# A minibinder on the surface of a Ferrimonas GH18 protein

The binder covers a patch of loops and helices on a GH18 domain-containing protein from Ferrimonas, a surface that mixes nonpolar side chains, charged groups and exposed backbone. Every structure and binding outcome here is a computational prediction, and none is a laboratory measurement.

Target sequence: MECPQPQHKEADMPQPKLVSYFAGGPLPLHRALDRPYTHLILAYLTSNEQSPFTLALSADLAAQATPPRFDAEINRAVRRLQQQGVKVMVSFGGPAMTTSAYRQLAGQESYLAYILAQFVVANELDGIDIHWEDAAAFIGQGGYDGVEFLTQLTRALRRELPGDRYLIAHSPQPPYLQEGYAMSGYLKVLQAAGSAIDLVTIQFYNNRPWSGDPLRIVESYQRYCQLPGMNTDKAILGLPIARHNALSTSFIPLDAIVRRIIGPLTRCGGLGGLMGWEFSGDHDGQWSHSIGEALAQALANQPRER

Starting binder, 73 residues: IDIDAVVEILRGFPFPYLKLAEISRLDNGVIIYFYKVGEDSDDLVALIVRGDLLQIRIIPAEDAEELKERESR

Folding the sequences together gives this model.
């Protein structure tokens, strides 16, 4: 009921972001060129426990050559997107990572950050996302401290990738941000290193009560924007694009996203942006165009700074 | 899978009263469902174990079969 009031400095109000993860599938990346995406995140760059500092790209991203190199069509699309002002990042982690791989990396976060930053720079990307989902490491399992790992990796990445040029993002699930939950270790990560993070793409799918319920999603998003180390500008509200992109009960129809999520947040508390999982679900561009139009309308309706 | 290790992991959850509902095999792991005892909800806590990676989901019971199918890919 209560409408939280964000505190603004005298600076310009930031433009809301529209983010998607590109994880492969039937929709080629170049189809983003005529869509209102502001950020695209290529998923995934990975490691493994046998050779933790030998990075690999997911098969849908990779050229057939032996060093981790992007497919030529993906590279061309990235350059064209960047020429239009779209930020293109790579995501480290994802479902191919194991606890054993993370354990091998723990305590060596500065070197991991160095090799990740070299990959970002060599491939002329705009930044990196950490897609870490090893929740056991938040609750004393897995042989490493997840809070320490994520905090030290984030700080080291910021040292290697200056913030005036490069973005750092994280993609937590709501249980990782929820006060009172045992796996809420991202609260500590944000408090310790949140100043080094530009985007937090929060996964509002595949977890009750943060899935498929616009009211609960809005209330939780507003609460997370008030966390130490967070703010509205960093907080990106993540939803499934298509029904098949998440569990069926997580899906929210596009008209309900606009009416019951974007509308309320732009009228009260603010909205840093939306993230859609996963790019190929935006088959005909209707999802991205409708979301982009709603975000643009909200920006146009904001009170002007005087 | 070591059941005692799974029980140890569950002690850290915000769900102090969990009752085992189902264990199902995945292609490279297992998924374990728990009921939350003492709640008026059909939500399940799902532990998805692949190799040594543990993922945790909180889902309505109607999604349990769909989750198994997605995690088997």
């Amino acid at each position: 009921m209560e409408c939280p009031q964000p505190q603004h400095k005298e600076a310009d109000m930031p433009q809301p972001k529209l983010v998607s993860y590109f994880a492969g599938g039937p929709l080629p990346l170049h189809r983003a060129l005529d869509r209102p995406y502001t950020h695209l995140i290529l998923a995934y760059l990975t490691s493994n426990e046998q050779s933790p500092f030998t990075l690999a790209l997911s098969a849908d991203l990779a050229a057939q050559a032996t060093p981790p190199r992007f497919d030529a069509e993906i590279n061309r699309a990235v350059r064209r997107l960047q020429q239009q002002g779209v930020k293109v990042m790579v995501s480290f982690g994802g479902p191919a990572m194991t606890t054993s791989a993370y354990r091998q990396l723990a305590g060596q976060e500065s070197y991991l950050a160095y090799i990740l930053a070299q990959f970002v720079v060599a491939n002329e990307l705009d930044g990196i996302d950490i897609h870490w989902e090893d929740a056991a490491a938040f609750i004393g399992q897995g042989g490493y401290d997840g809070v320490e790992f994520l905090t030290q990796l984030t700080r080291a990445l910021r040292r290697e990738l200056p913030g005036d040029r490069y973005l750092i993002a994280h993609s937590p699930q709501p249980p990782y941000l929820q006060e009172g939950y045992a796996m809420s270790g991202y609260l500590k990560v944000l408090q310790a290193a949140g100043s080094a993070i530009d985007l937090v793409t929060i996964q509002f799918y595949n977890n009750r009560p943060w899935s498929g319920d616009p009211l609960r999603i809005v209330e939780s998003y507003q609460r997370y924007c008030q966390l130490p180390g967070m703010n509205t500008d960093k907080a990106i509200l993540g939803l499934p694009i298509a029904r098949h992109n998440a569990l069926s009960t997580s899906f929210i129809p596009l008209d309900a996203i606009v009416r019951r999520i974007i509308g309320p947040l732009t009228r009260c508390g603010g909205l840093g942006g939306l993230m859609g999982w996963e790019f190929s679900g935006d088959h005909d561009g209707q999802w991205s165009h409708s979301i982009g139009e709603a975000l643009a309308q909200a920006l146009a309706n904001q009170p002007r700074e005087r | 899978i070591d059941i005692d290790a799974v029980v140890e992991i569950l002690r850290g959850f915000p769900f102090p009263y969990l009752k085992l509902a189902e264990i199902s095999r995945l292609d490279n792991g297992v998924i374990i469902y728990f009921y939350k005892v003492g709640e008026d909800s059909d939500d399940l806590v799902a532990l998805i174990v692949r190799g040594d990676l543990l993922q945790i989901r909180i889902i309505p019971a109607e999604d349990a079969e769909e989750l198994k199918e997605r995690e088997s890919r």

At the start, the binder's strand 4 runs from target Asp134 past Met183 to Arg208. Helix 1 and the following loop meet target Ile139, Gln141 and Tyr181, while helix 2 lies along target His244 to Thr249. Each variant is made from, and compared with, the working design, meaning the best one so far.

## The loop after helix 1

How is predicted binding affected by F13H?

Result: Positively, by a large margin, and F13H joins the working design. Binder Phe13 only grazes target Ala182, whereas His13 rests against it and forms a backbone-to-backbone hydrogen bond. The smaller, more polar ring may let the loop settle closer. Strand 4 also gains contacts with target Ala135.

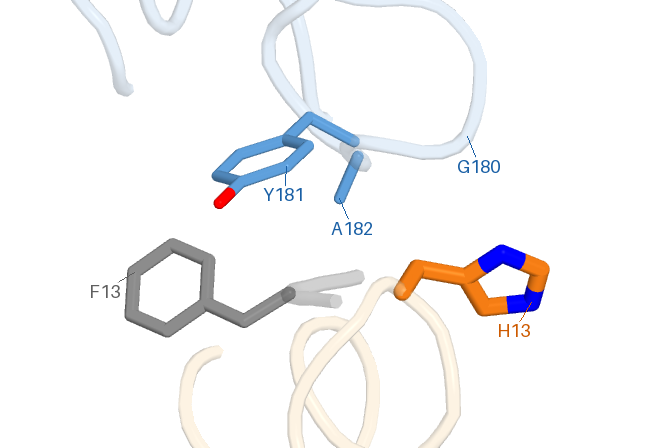
F13H beside target Gly180, Tyr181 and Ala182, with the old side chain gray, the new one orange and target residues blue. The close-ups each come from a single predicted structure, whose polar contacts are dashed; the description keeps to bonds found in a majority of the models.

## The N-terminus, strand 4 and the helices

Would D2E+A5S+L54A+I58V likely compromise the binder's hold on the target?

Result: Yes, the predicted hold is far weaker, so the working design stands. On strand 4, Ala54 loses leucine's contact with target Ala136 and its backbone bond to Ala135, and Val58 loses a bond to target Asn207. Near the N-terminus, Ser5 gains a hydrogen bond to target Gln141, while Glu2 has no lasting contact. Trimming the strand's side chains may loosen its fit, but no substitution is tested alone.

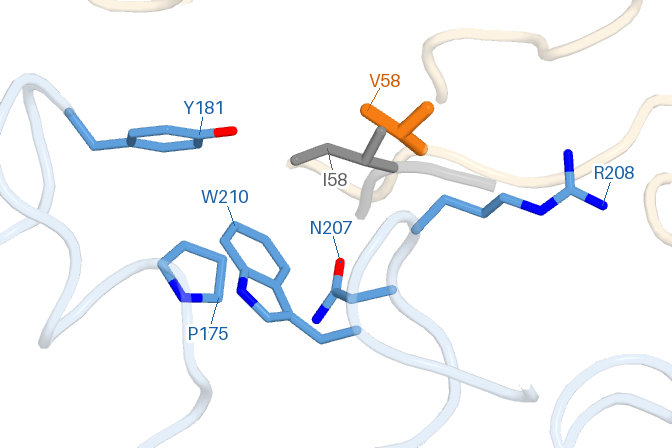
I58V near target Tyr181, Asn207, Arg208 and Trp210.

Does D2Q strengthen binding to the target?

Result: No, predicted binding gets much weaker, and Asp2 stays. In the binder's N-terminal loop, Asp2 brushes target Gln141, while neutral Gln2 finds no steady partner. That small local change hardly explains the drop. Binder His13 also loses its contacts with target Ala182, suggesting an indirect effect.

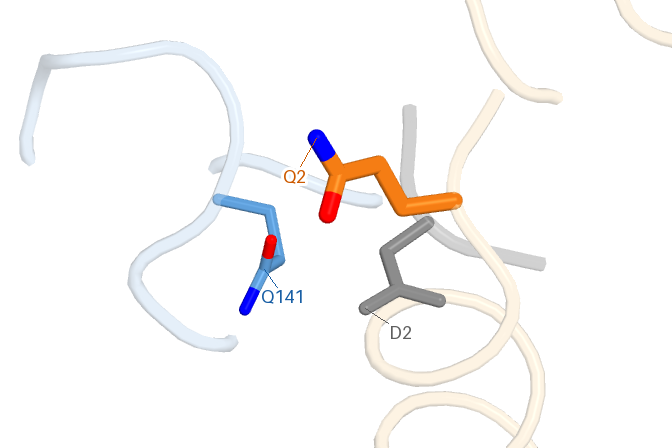
D2Q near target Gln141.

Does E66V confer improved recognition of the target?

Result: No, modelled recognition worsens sharply, and Glu66 stays. From helix 2, Glu66 touches target Leu247 and hydrogen-bonds to both the backbone and side chain of Ser248. Valine keeps only the Leu247 contact. Its side chain cannot accept hydrogen bonds, which probably accounts for the loss.

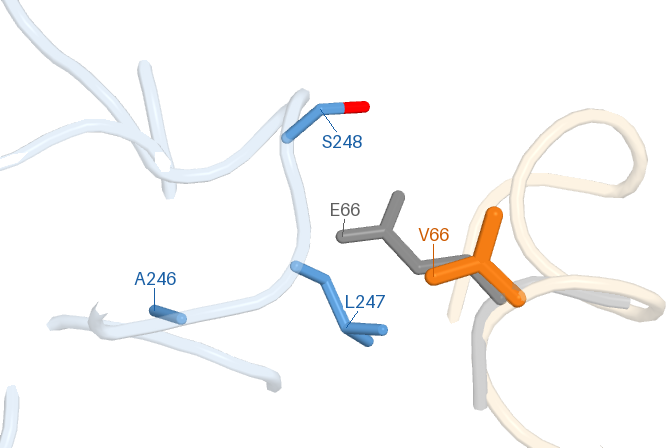
E66V beside target Ala246, Leu247 and Ser248.

How is computed binding affected by L53K?

Result: Positively, and L53K is carried forward. At the start of strand 4, Leu53 lies against target Asp134; Lys53 instead hydrogen-bonds to the backbone of target Pro95 and Met97. A longer, flexible side chain seems to reach this loop better. Binder Asp52 also trades some contacts with target Thr99 and Ser100 for a salt bridge to Arg103.

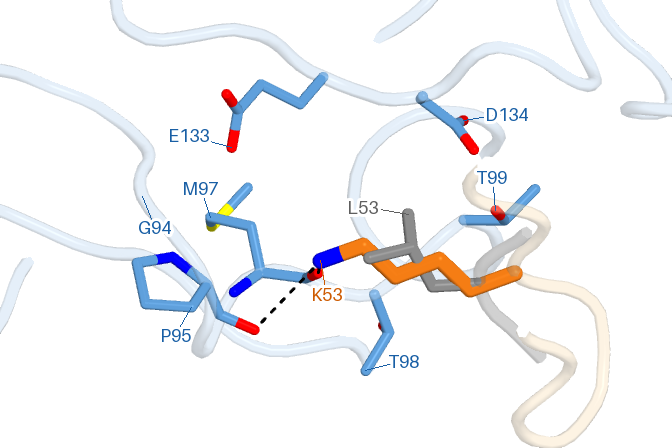
L53K among target Pro95, Met97, Thr98 and Asp134.

Would P60L likely compromise the binder's hold?

Result: Unlikely; the predicted hold stays about the same, and Pro60 is kept. At the far end of strand 4, proline and leucine both contact target Arg208 and Thr249, so the extra bulk appears to add little.

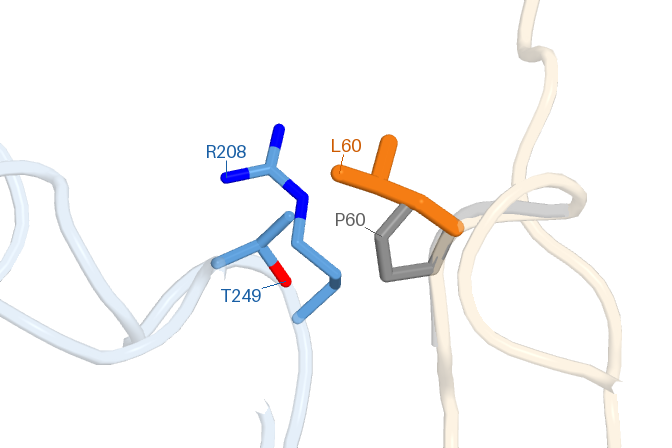
P60L beside target Arg208 and Thr249.

Does V6I strengthen binding?

Result: No, predicted binding stays about the same, and Val6 remains. Both branched, nonpolar side chains lean from helix 1 onto target Ile139, and the added carbon finds no new partner.

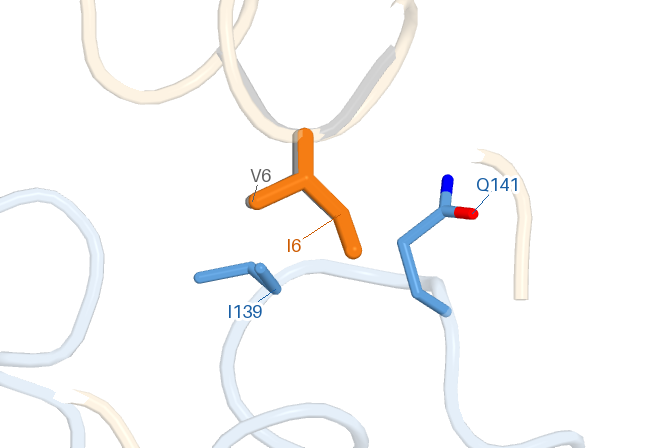
V6I near target Ile139 and Gln141.

## Strand 4 and its flanks

Does P14R+L54Y+I56V+R70A confer improved recognition?

Result: No, predicted recognition is far worse, and the variant is dropped. On strand 4, Tyr54 only skims target Ala136, and Val56 loses isoleucine's packing against target Ala135 and Met183. On helix 2, Ala70 gives up arginine's hydrogen bonds to the target backbone at His244 and Ala246. In the loop, Arg14 still touches target Tyr181 and adds Gly180, but neighbouring His13 loses its backbone bond. Any of these changes could contribute.

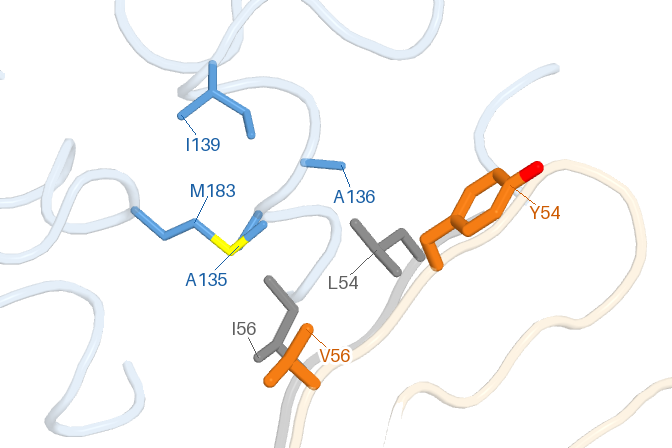
L54Y+I56V near target Ala135, Ala136, Ile139 and Met183.

How is predicted binding affected by I9K+G12K+K53M+E62K?

Result: Positively, and all four substitutions enter the working design. Binder Met53 exchanges lysine's hydrogen bonds for packing against target Met97, Thr98, Tyr102 and Asp134, a niche that plausibly suits a flexible, nonpolar chain. On helix 1, Lys9 loses isoleucine's close contact with target Ile139 and Gln141, and Lys12 has no steady partner. On helix 2, Lys62 touches target Thr249 as glutamate does. Binder Asp2, Leu10 and His13 also gain contacts, so the improvement cannot be assigned to Met53 alone.

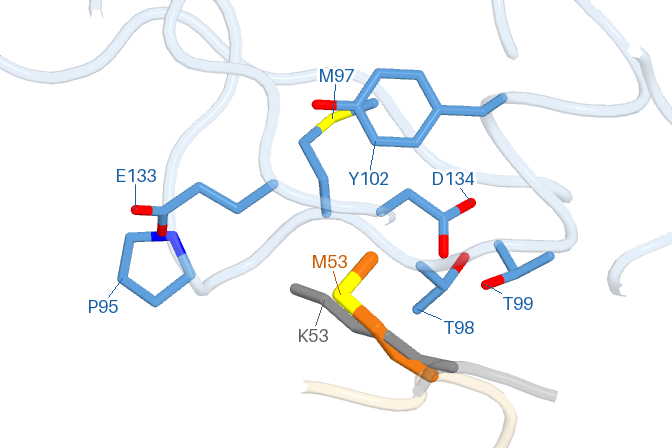
K53M among target Met97, Thr98, Tyr102 and Asp134.

## Strand 3 and helix 2

Would D43T likely compromise the binder's hold?

Result: Unlikely; the hold is expected to stay much the same, and Asp43 is kept. On strand 3, Asp43 forms a salt bridge with target Arg208. Threonine keeps the packing and offers a hydrogen bond instead.

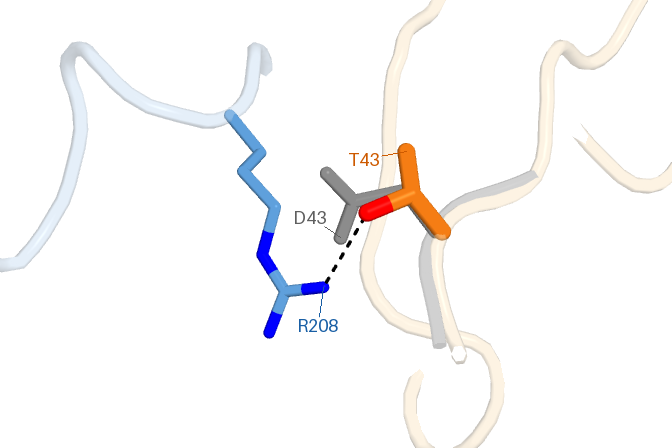
D43T beside target Arg208.

Does R70K strengthen binding?

Result: No, computed binding is about the same, and Arg70 stays. On helix 2, lysine loses contact with target Ala246 but still touches Leu247 and bonds to the His244 backbone. Either long, positive side chain apparently serves.

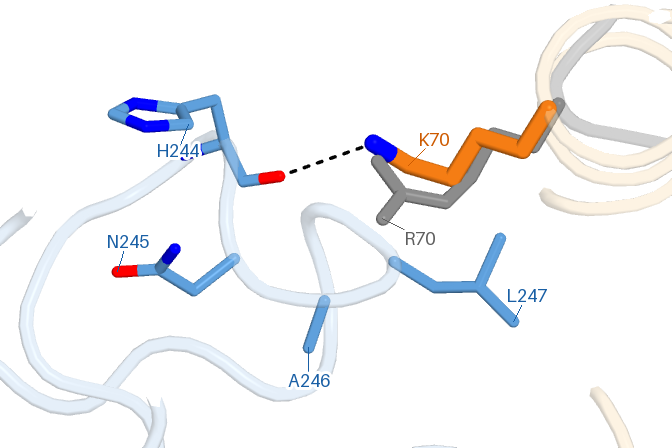
R70K along target His244, Asn245, Ala246 and Leu247.

Does D43H confer improved recognition?

Result: No; predicted recognition is essentially unaffected, and Asp43 again remains. Histidine lies against target Arg208 without the salt bridge. Together with D43T, this suggests that a negative charge is dispensable here.

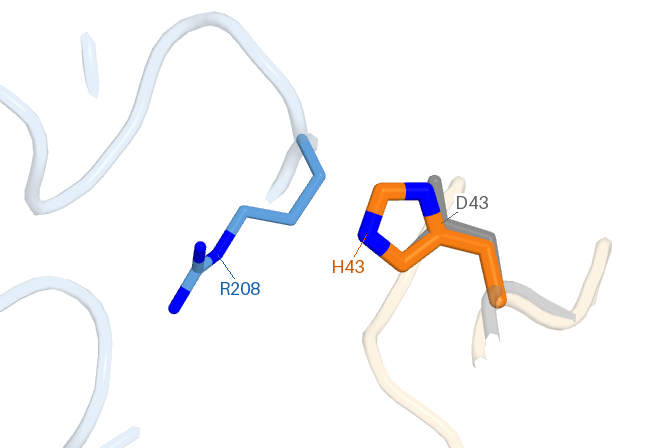
D43H beside target Arg208.

## The Tyr181 and His244 regions of the target

How is modelled binding affected by P14F?

Result: Negatively, and by a lot, so Pro14 stays. Both residues contact target Tyr181, but binder His13 loses its own contact with that tyrosine, and binder Lys62 parts from target Thr249. Proline's rigid backbone may hold the loop in shape, an inference the contacts alone cannot confirm.

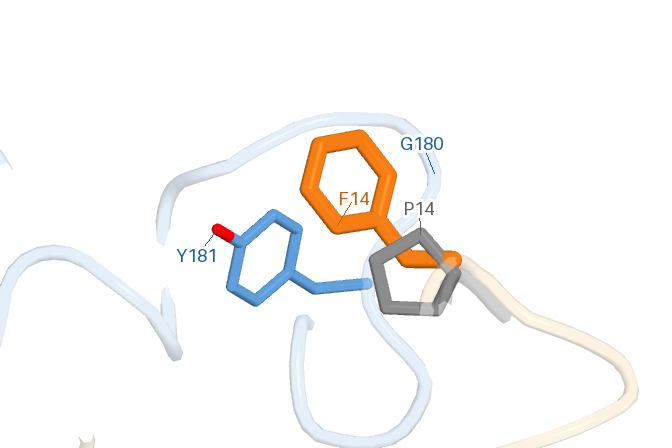
P14F beside target Gly180 and Tyr181.

Would F15L+L54M+R57M+R70Q likely compromise the binder's hold?

Result: Yes, the predicted hold weakens, and the working design is unchanged. In the loop, Leu15 loses phenylalanine's contact with target Tyr181. On strand 4, Met54 leaves target Ala136, and Met57 still touches target Asn206 but lacks arginine's hydrogen bond to Gln173. On helix 2, Gln70 loses the bond to target His244. Both packing and polar contacts suffer, and their effects cannot be separated.

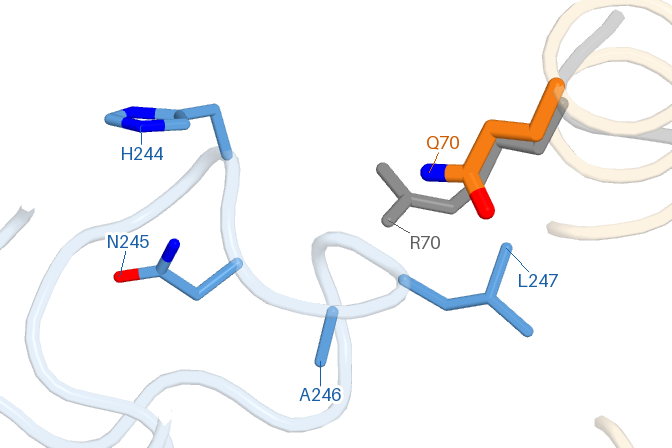
R70Q along target His244, Asn245, Ala246 and Leu247.

## The whole interface

The best design carries I9K+G12K+F13H+L53M+E62K relative to the start. It is predicted to bind far better, with a confidently modelled interface.

Final sequence: IDIDAVVEKLRKHPFPYLKLAEISRLDNGVIIYFYKVGEDSDDLVALIVRGDMLQIRIIPAKDAEELKERESR

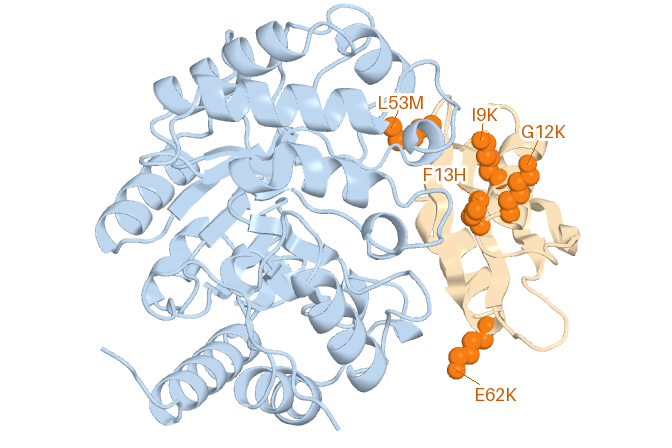
The final complex, with the target pale blue, the binder pale orange and side chains that differ from the start as orange spheres.

The predictions favor a central binder strand that combines nonpolar packing with hydrogen bonds. Leu54 and Ile56 cover target Ala135, Ala136 and Met183, Arg57 bonds to target Gln173, and the Ile58 backbone pairs with target Asn207 and Arg208. Position 53 seems to suit a long, flexible side chain: lysine helps on its own, and methionine belongs to a further improved combination.

On one flank, they favor binder His13 and Pro14 against target Tyr181 and Ala182, with aromatic Phe15 alongside and aspartate kept at position 2. On the other, they favor a hydrogen-bond acceptor, Glu66, facing target Ser248, and accept arginine or lysine at position 70. Binder positions 6, 43 and 60 tolerate the substitutions tried, without gain.

The predictions argue against glutamine at position 2, phenylalanine at 14 and valine at 66. They also caution against disturbing binder Leu54 and residues 56 to 58, though that evidence comes only from combined substitutions.